# Fitting a nanobody to the charged helices of NIF3

How can a binder grip a surface that mixes charged side chains with small hydrophobic ones? Burying a charge costs it its water, so it usually needs a polar partner, while alanines and the carbon stems of lysine and arginine suit nonpolar packing. This helical site on NGG1p interacting factor NIF3 presents both demands.

Target sequence: MEQIVKLIVAVPEAHEEKVRLALGKAGAGRIGNYDYCSFVYKGVGHYRPLEGTKPFIGEHGAIADVAEVHIATVCFVSDLPRVLAAMREAHPYEEIAYDIIPLRNHEFAHLVPRKNNNGKKHNGKKP

Starting nanobody: QVQLVESGGGLVQAGGSLRLSCAASRSLSRFNLVGWYRQAPGKQRELVADILNDGSTRYADSVKGRFTIARDNAKNTAYLQMNSLKPEDTAVYYCNAFDFKDSLEELWGQGTQVTVSS

Folding the sequences together gives this model.
Amino acid sequence: MEQIVKLIVAVPEAHEEKVRLALGKAGAGRIGNYDYCSFVYKGVGHYRPLEGTKPFIGEHGAIADVAEVHIATVCFVSDLPRVLAAMREAHPYEEIAYDIIPLRNHEFAHLVPRKNNNGKKHNGKKP
Amino acid sequence: QVQLVESGGGLVQAGGSLRLSCAASRSLSRFNLVGWYRQAPGKQRELVADILNDGSTRYADSVKGRFTIARDNAKNTAYLQMNSLKPEDTAVYYCNAFDFKDSLEELWGQGTQVTVSS
């Protein structure tokens, strides 16, 4: 099983769809037979632009409070160079806040096998 | 406003080669990602190959080593060189272009038929 990472990208709320779709088109978010998999959560980004920057949002010397989202997706390590390139091209910020977190899913995959759902839903008893 | 037109498809014997072209009516360079997809009868459309502006490429496993994608932004054209063709490569091939830098725009060509006889 090839190694995967969690990629988390902070982006202004208005640019969420563009960045999310760019990541997916470049190959992020492949889980089994599903693609474009991601999770988006809303929050507030905080930062202070320093001298010499060209901020997309905010003023030099003042802390900005910006409605942002985190786009969380998975990425095979081998795809990471092209996914990061797509991120950079789609993202409005001069400096992009992103995290690459190694995952250990491949070590434990045998404990979470794919379920067989073609039999169905409910015959069907669940509490 | 930009149109994509494929050409170069046709009938070819197994083991043969074809070169597909995708001509853009205007600036191809505005599209960060350009690629080729194919669809055989009764199957879903699948990625064959794509190429980013920085030259990085991706290929479907079934075509690696046999197909090569290139883009020539000066000529507003993308190419798919297909060598060692197999009957299972028979499909309609579609050019695709995606702009995720300036706008969120995706374009598809009308498709060109490739038929590989056994």

All structures and outcomes here are computed, not measured. Numbering is sequential along each chain, not by an antibody scheme. Mutations are always in the binder, and each candidate is compared with the template, the best design so far.

## K101S+S103D

Problem: Is K101S+S103D favourable for binding?

Solution: It is predicted to be unfavourable. In CDR3, position 101 loses its backbone hydrogen bond to target K18, and D103 finds no steady partner. Binder L104 also leaves target L21, suggesting a loop shift that a new backbone hydrogen bond from binder T57 to target R82 does not offset.

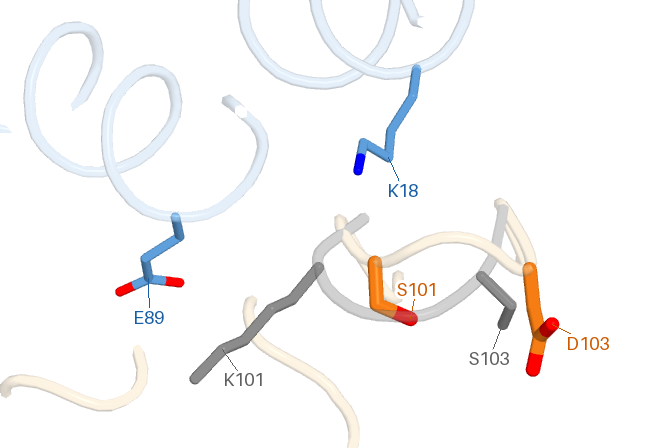
K101S+S103D near target K18 and E89, with old side chains gray, new ones orange and target residues blue. Dashes in these pictures mark polar contacts in a single prediction; the text follows the consensus of the predictions, so the two can differ.

## D54T+D99P

Problem: How should D54T+D99P rank against the template?

Solution: Below it in predicted binding. CDR2 position 54 loses a glancing contact with target A85. In CDR3, P99 gains a backbone hydrogen bond to target K18, but binder L104 stops packing against target E17, K18 and L21. Proline's rigidity may reshape the loop.

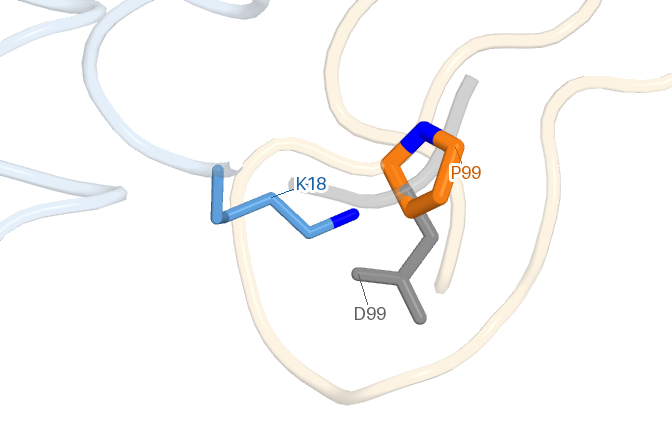
D99P beside target K18.

## L33A+L52A

Problem: Does L33A+L52A improve binding?

Solution: No, predicted binding declines sharply. L33 in CDR1 and L52 in CDR2 rest against target K25 and R82, respectively. The candidate has no reliable placement, perhaps because alanine is too short to cover those carbon stems.

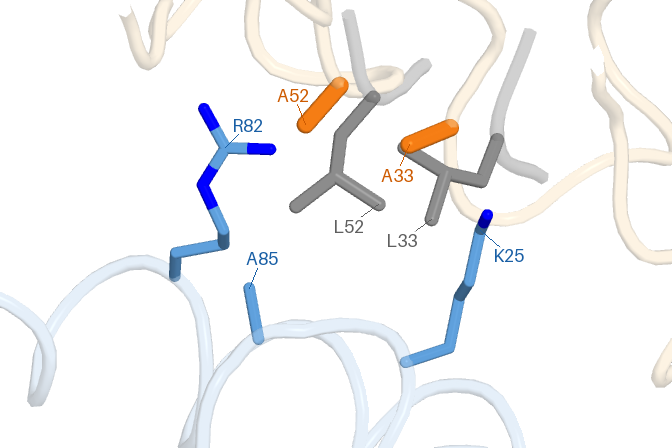
L33A+L52A with target K25, R82 and A85.

## L52Y+R58W

Problem: Does L52Y+R58W weaken the interaction?

Solution: Yes, greatly, in the prediction. Both original CDR2 residues lie against target R82, and binder R58 also hydrogen-bonds to the backbone of target K25. The aromatics remove a like-charge pairing but may crowd the site; their contacts remain uncertain.

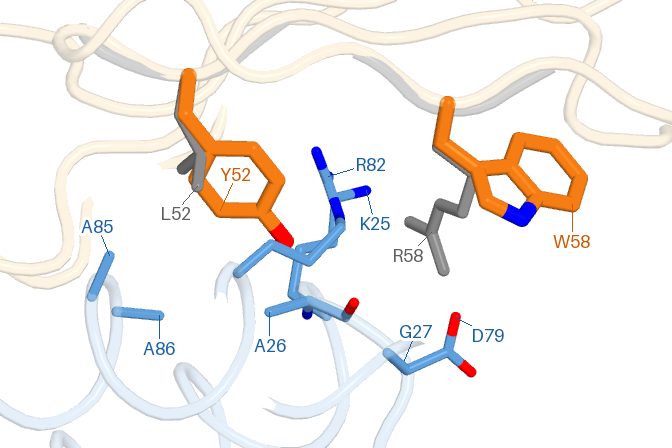
L52Y+R58W overlaid on the template's pose near target K25, A26 and R82.

## T57Y+F100I

Problem: State whether T57Y+F100I is favourable or unfavourable.

Solution: Strongly unfavourable, as modelled. T57 in CDR2 only grazes target R82, whereas F100 in CDR3 covers target A22, A86, E89 and A90. Isoleucine may fill that patch poorly, but no dependable pose emerges, and either mutation could be responsible.

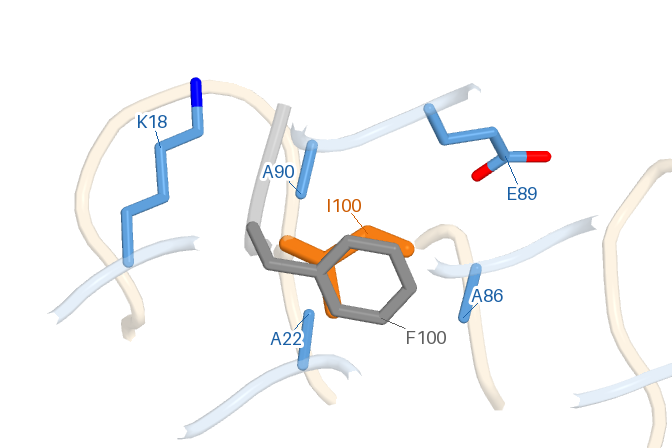
F100I among target A22, A86, E89 and A90.

## D50G+N53T

Problem: Where does D50G+N53T rank?

Solution: Far below the template in predicted binding. In CDR2, D50 forms a salt bridge with target R82, while N53 merely brushes target E89. Removing the arginine's countercharge plausibly explains why this candidate finds no convincing fit.

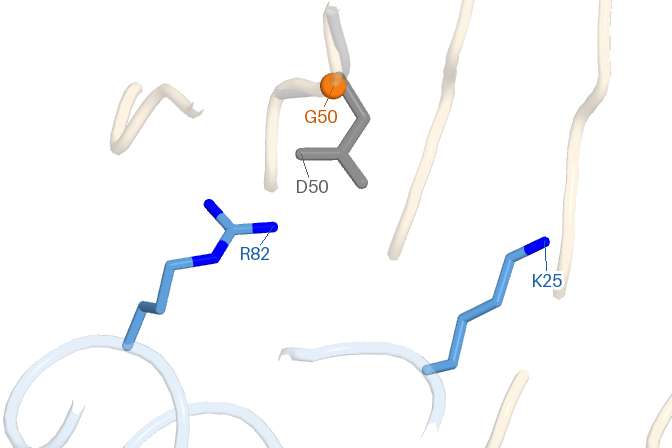
D50G overlaid on the template's pose near target K25 and R82.

## F100G+K101R

Problem: Does F100G+K101R bind better than the template?

Solution: No, computed binding falls steeply. Glycine removes the CDR3 ring covering the target's alanines and adds flexibility, which might also disturb position 101's backbone bond to target K18. The new arrangement cannot be read with confidence.

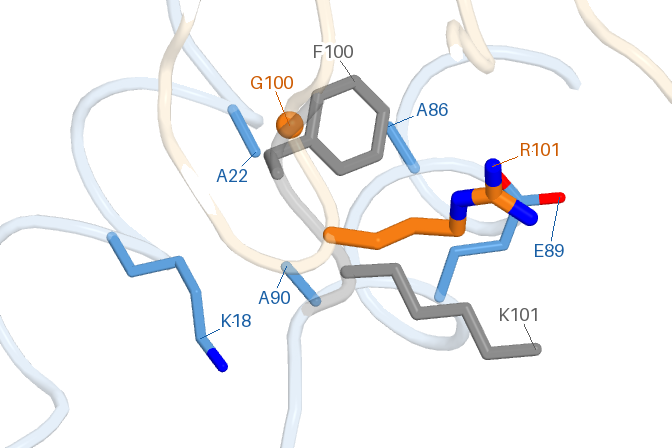
F100G+K101R with target K18, A22, A86 and E89.

## N96D+E106I

Problem: Does N96D+E106I weaken the interaction?

Solution: No, the predicted interaction tightens, and this candidate becomes the template. In CDR3, position 96 trades a hydrogen bond to target K25 for a salt bridge, while position 106 gives up its own bridge and hardly reaches that lysine. Position 96 may be the better place for the charge, though neither mutation is tested alone. Nearby, binder F98 shifts from target L21 to A22, and binder F100 exchanges target A22 and A90 for A26 and A85.

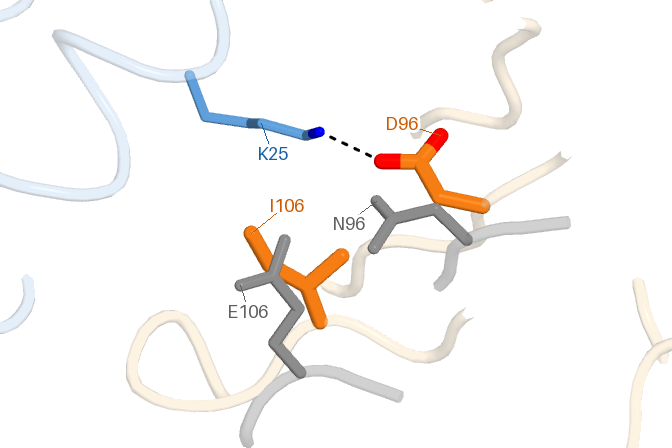
N96D+E106I around target K25.

## T57V+L104F

Problem: Is T57V+L104F favourable or unfavourable?

Solution: Markedly unfavourable, by prediction. Valine removes a CDR2 hydroxyl, and phenylalanine replaces the CDR3 leucine lying against target E17 and K18. The ring may fit poorly there, but the pose is too uncertain to tell.

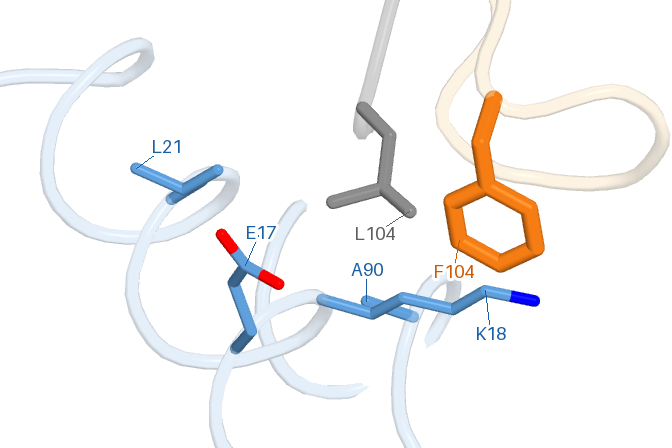
L104F overlaid on the template's pose near target E17, K18 and L21.

## F98L+S103R

Problem: How does F98L+S103R rank against the template?

Solution: Far below it, as computed. In the template's CDR3, F98 contacts target A22 and K25, while S103 nestles against target K18 and A22 and hydrogen-bonds to the K18 backbone. Losing the ring, or putting a bulky cation beside a lysine, could explain the lack of a settled pose.

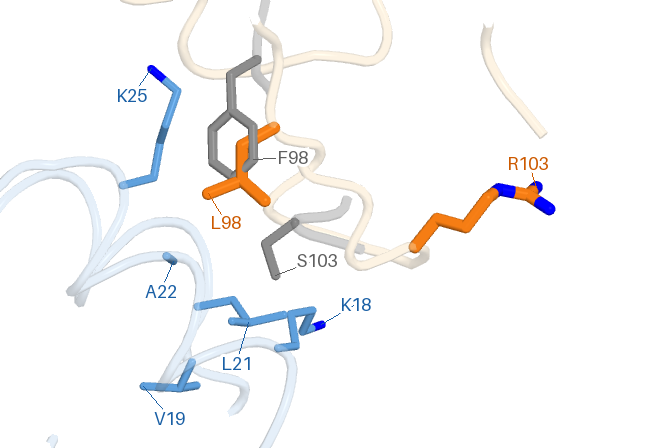
F98L+S103R with target K18, A22 and K25.

## L33R+F98G

Problem: Is binding improved by L33R+F98G?

Solution: No, it is expected to decline severely. Binder L33 and F98 both pack against target K25. The candidate replaces this nonpolar cover with a like charge and a gap, probably why it cannot be placed reliably.

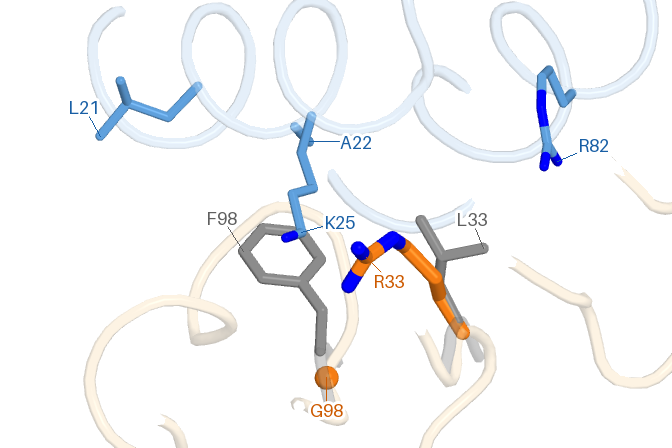
L33R+F98G overlaid on the template's pose near target A22, K25 and R82.

## R58A+S103E

Problem: Does R58A+S103E loosen the interaction?

Solution: Yes, the modelled interaction is much weaker. The mutations replace side chains that hydrogen-bond to the target backbone at K25 and K18, and no trustworthy pose remains. Any relief from removing binder R58's charge near target R30 and R82 appears insufficient.

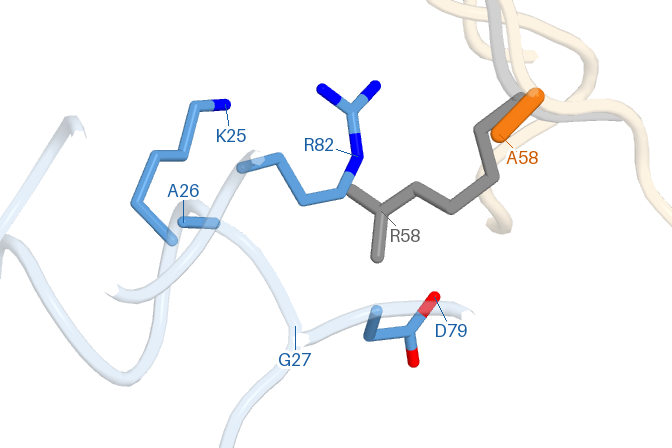
R58A overlaid on the template's pose near target K25, G27 and R82.

## F98L+F100V

Problem: State whether F98L+F100V favours binding.

Solution: It is predicted to be highly unfavourable. The two CDR3 rings together cover target A22, K25, A26, A85, A86 and E89. Smaller aliphatic groups probably cannot span this surface, although their placement is unresolved.

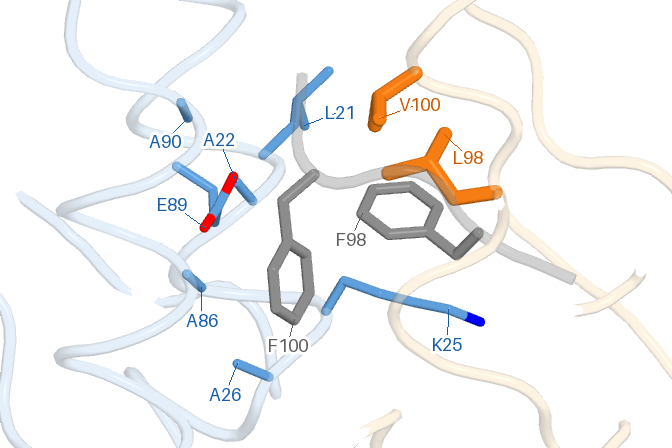
F98L+F100V overlaid on the template's pose near target A22, K25, A86 and E89.

## N32D+F98Y

Problem: Where should N32D+F98Y rank?

Solution: Above the template in predicted binding, so both mutations carry forward. CDR1 position 32 still only skims target E89, and binder Y98 keeps the ring against target A22 and K25. These unchanged contacts do not explain the gain or show which mutation supplies it.

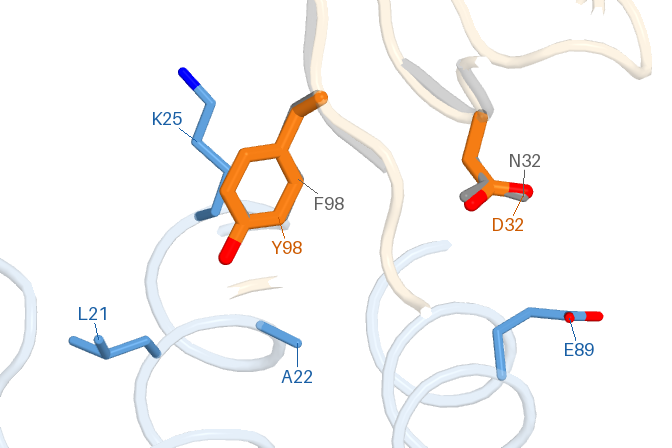
N32D+F98Y with target A22, K25 and E89.

## R58N+L104E

Problem: Does R58N+L104E improve on the template?

Solution: No, predicted binding drops substantially. Binder N58 loses the hydrogen bond to target K25 and scarcely reaches target R30 and R82. Binder E104 abandons the packing against target E17 and K18, possibly repelled by E17. A new salt bridge from binder E105 to target K25 does not compensate.

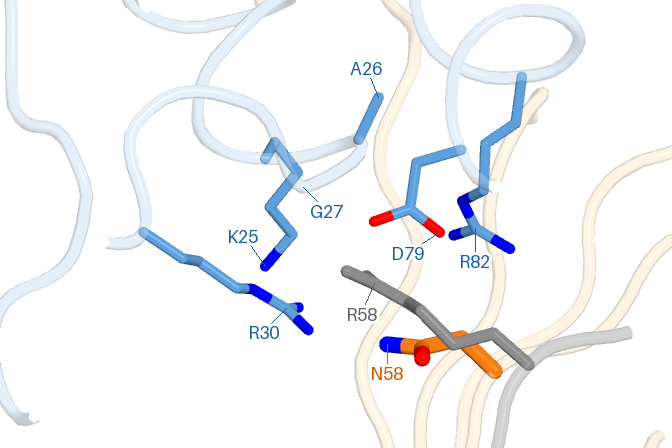
R58N with target K25, R30 and R82.

## D50Y+L104V

Problem: Does D50Y+L104V weaken the interaction?

Solution: Yes, drastically, as modelled. Tyrosine cannot keep the salt bridge to target R82, and valine has less reach toward target E17 and K18. Either change could account for the absence of a credible pose.

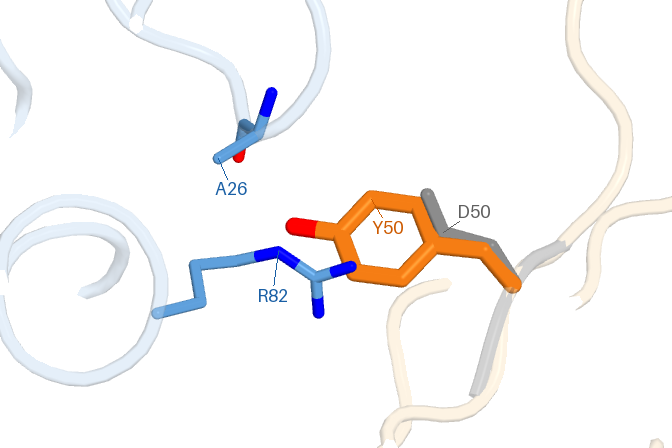
D50Y overlaid on the template's pose near target A26 and R82.

## D96E+F100I

Problem: Is D96E+F100I favourable for binding?

Solution: It is very unfavourable in the prediction. Glutamate lengthens the acid paired with target K25, and isoleucine replaces the ring over target A26, A85, A86 and E89. The new contacts are uncertain. Every candidate replacing binder F100 fares badly, which suggests the ring matters, although each carries a second mutation.

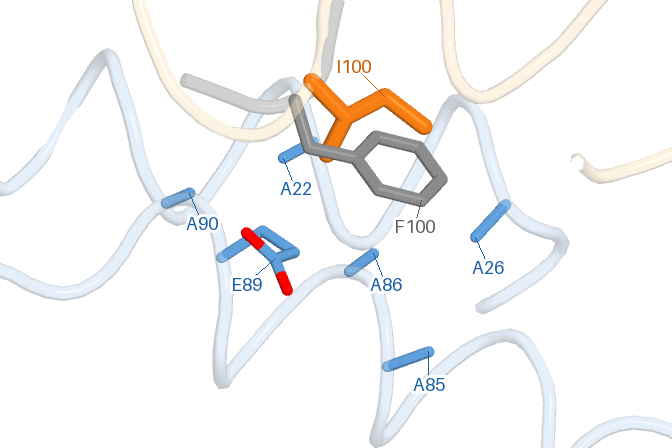
F100I overlaid on the template's pose near target A26, A85, A86 and E89.

## What NIF3 asks of a binder

The best design is N32D+N96D+F98Y+E106I. It is predicted to bind better than the start, with moderate confidence in its interface.

Final sequence: QVQLVESGGGLVQAGGSLRLSCAASRSLSRFDLVGWYRQAPGKQRELVADILNDGSTRYADSVKGRFTIARDNAKNTAYLQMNSLKPEDTAVYYCDAYDFKDSLEILWGQGTQVTVSS

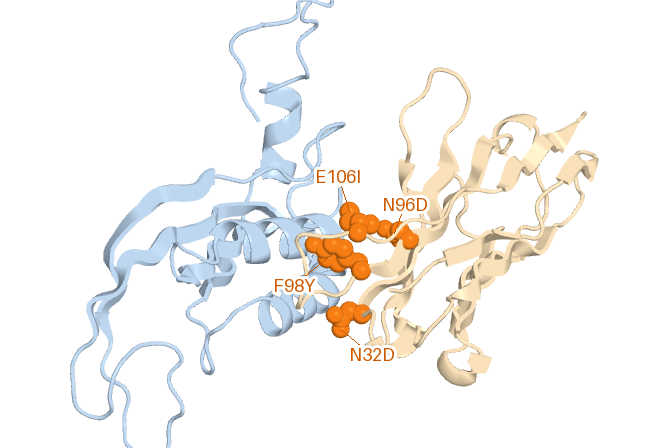
The final complex, with the target pale blue, the binder pale orange and side chains that differ from the start as orange spheres.

The predictions favour an acid and nonpolar cover for each of two target cations. Target K25 takes a salt bridge from binder D96, a hydrogen bond from framework Y37, and packing from binder L33 and Y98. Target R82 takes a salt bridge from binder D50 and packing from binder L52 and R58, the latter also bonding to the target backbone.

In CDR3, they favour aromatic rings at 98 and 100 over the target's alanines, small polar S103 beside target K18, and leucine at 104 against target E17 and K18. Binder K101 adds a salt bridge to target E89.

Because mutations come in pairs, lessons about single positions remain inferences. Within that limit, the predictions argue against shrinking the rings, removing D50, replacing R58 merely to relieve like charges, or putting charges at binder positions 33, 103 and 104.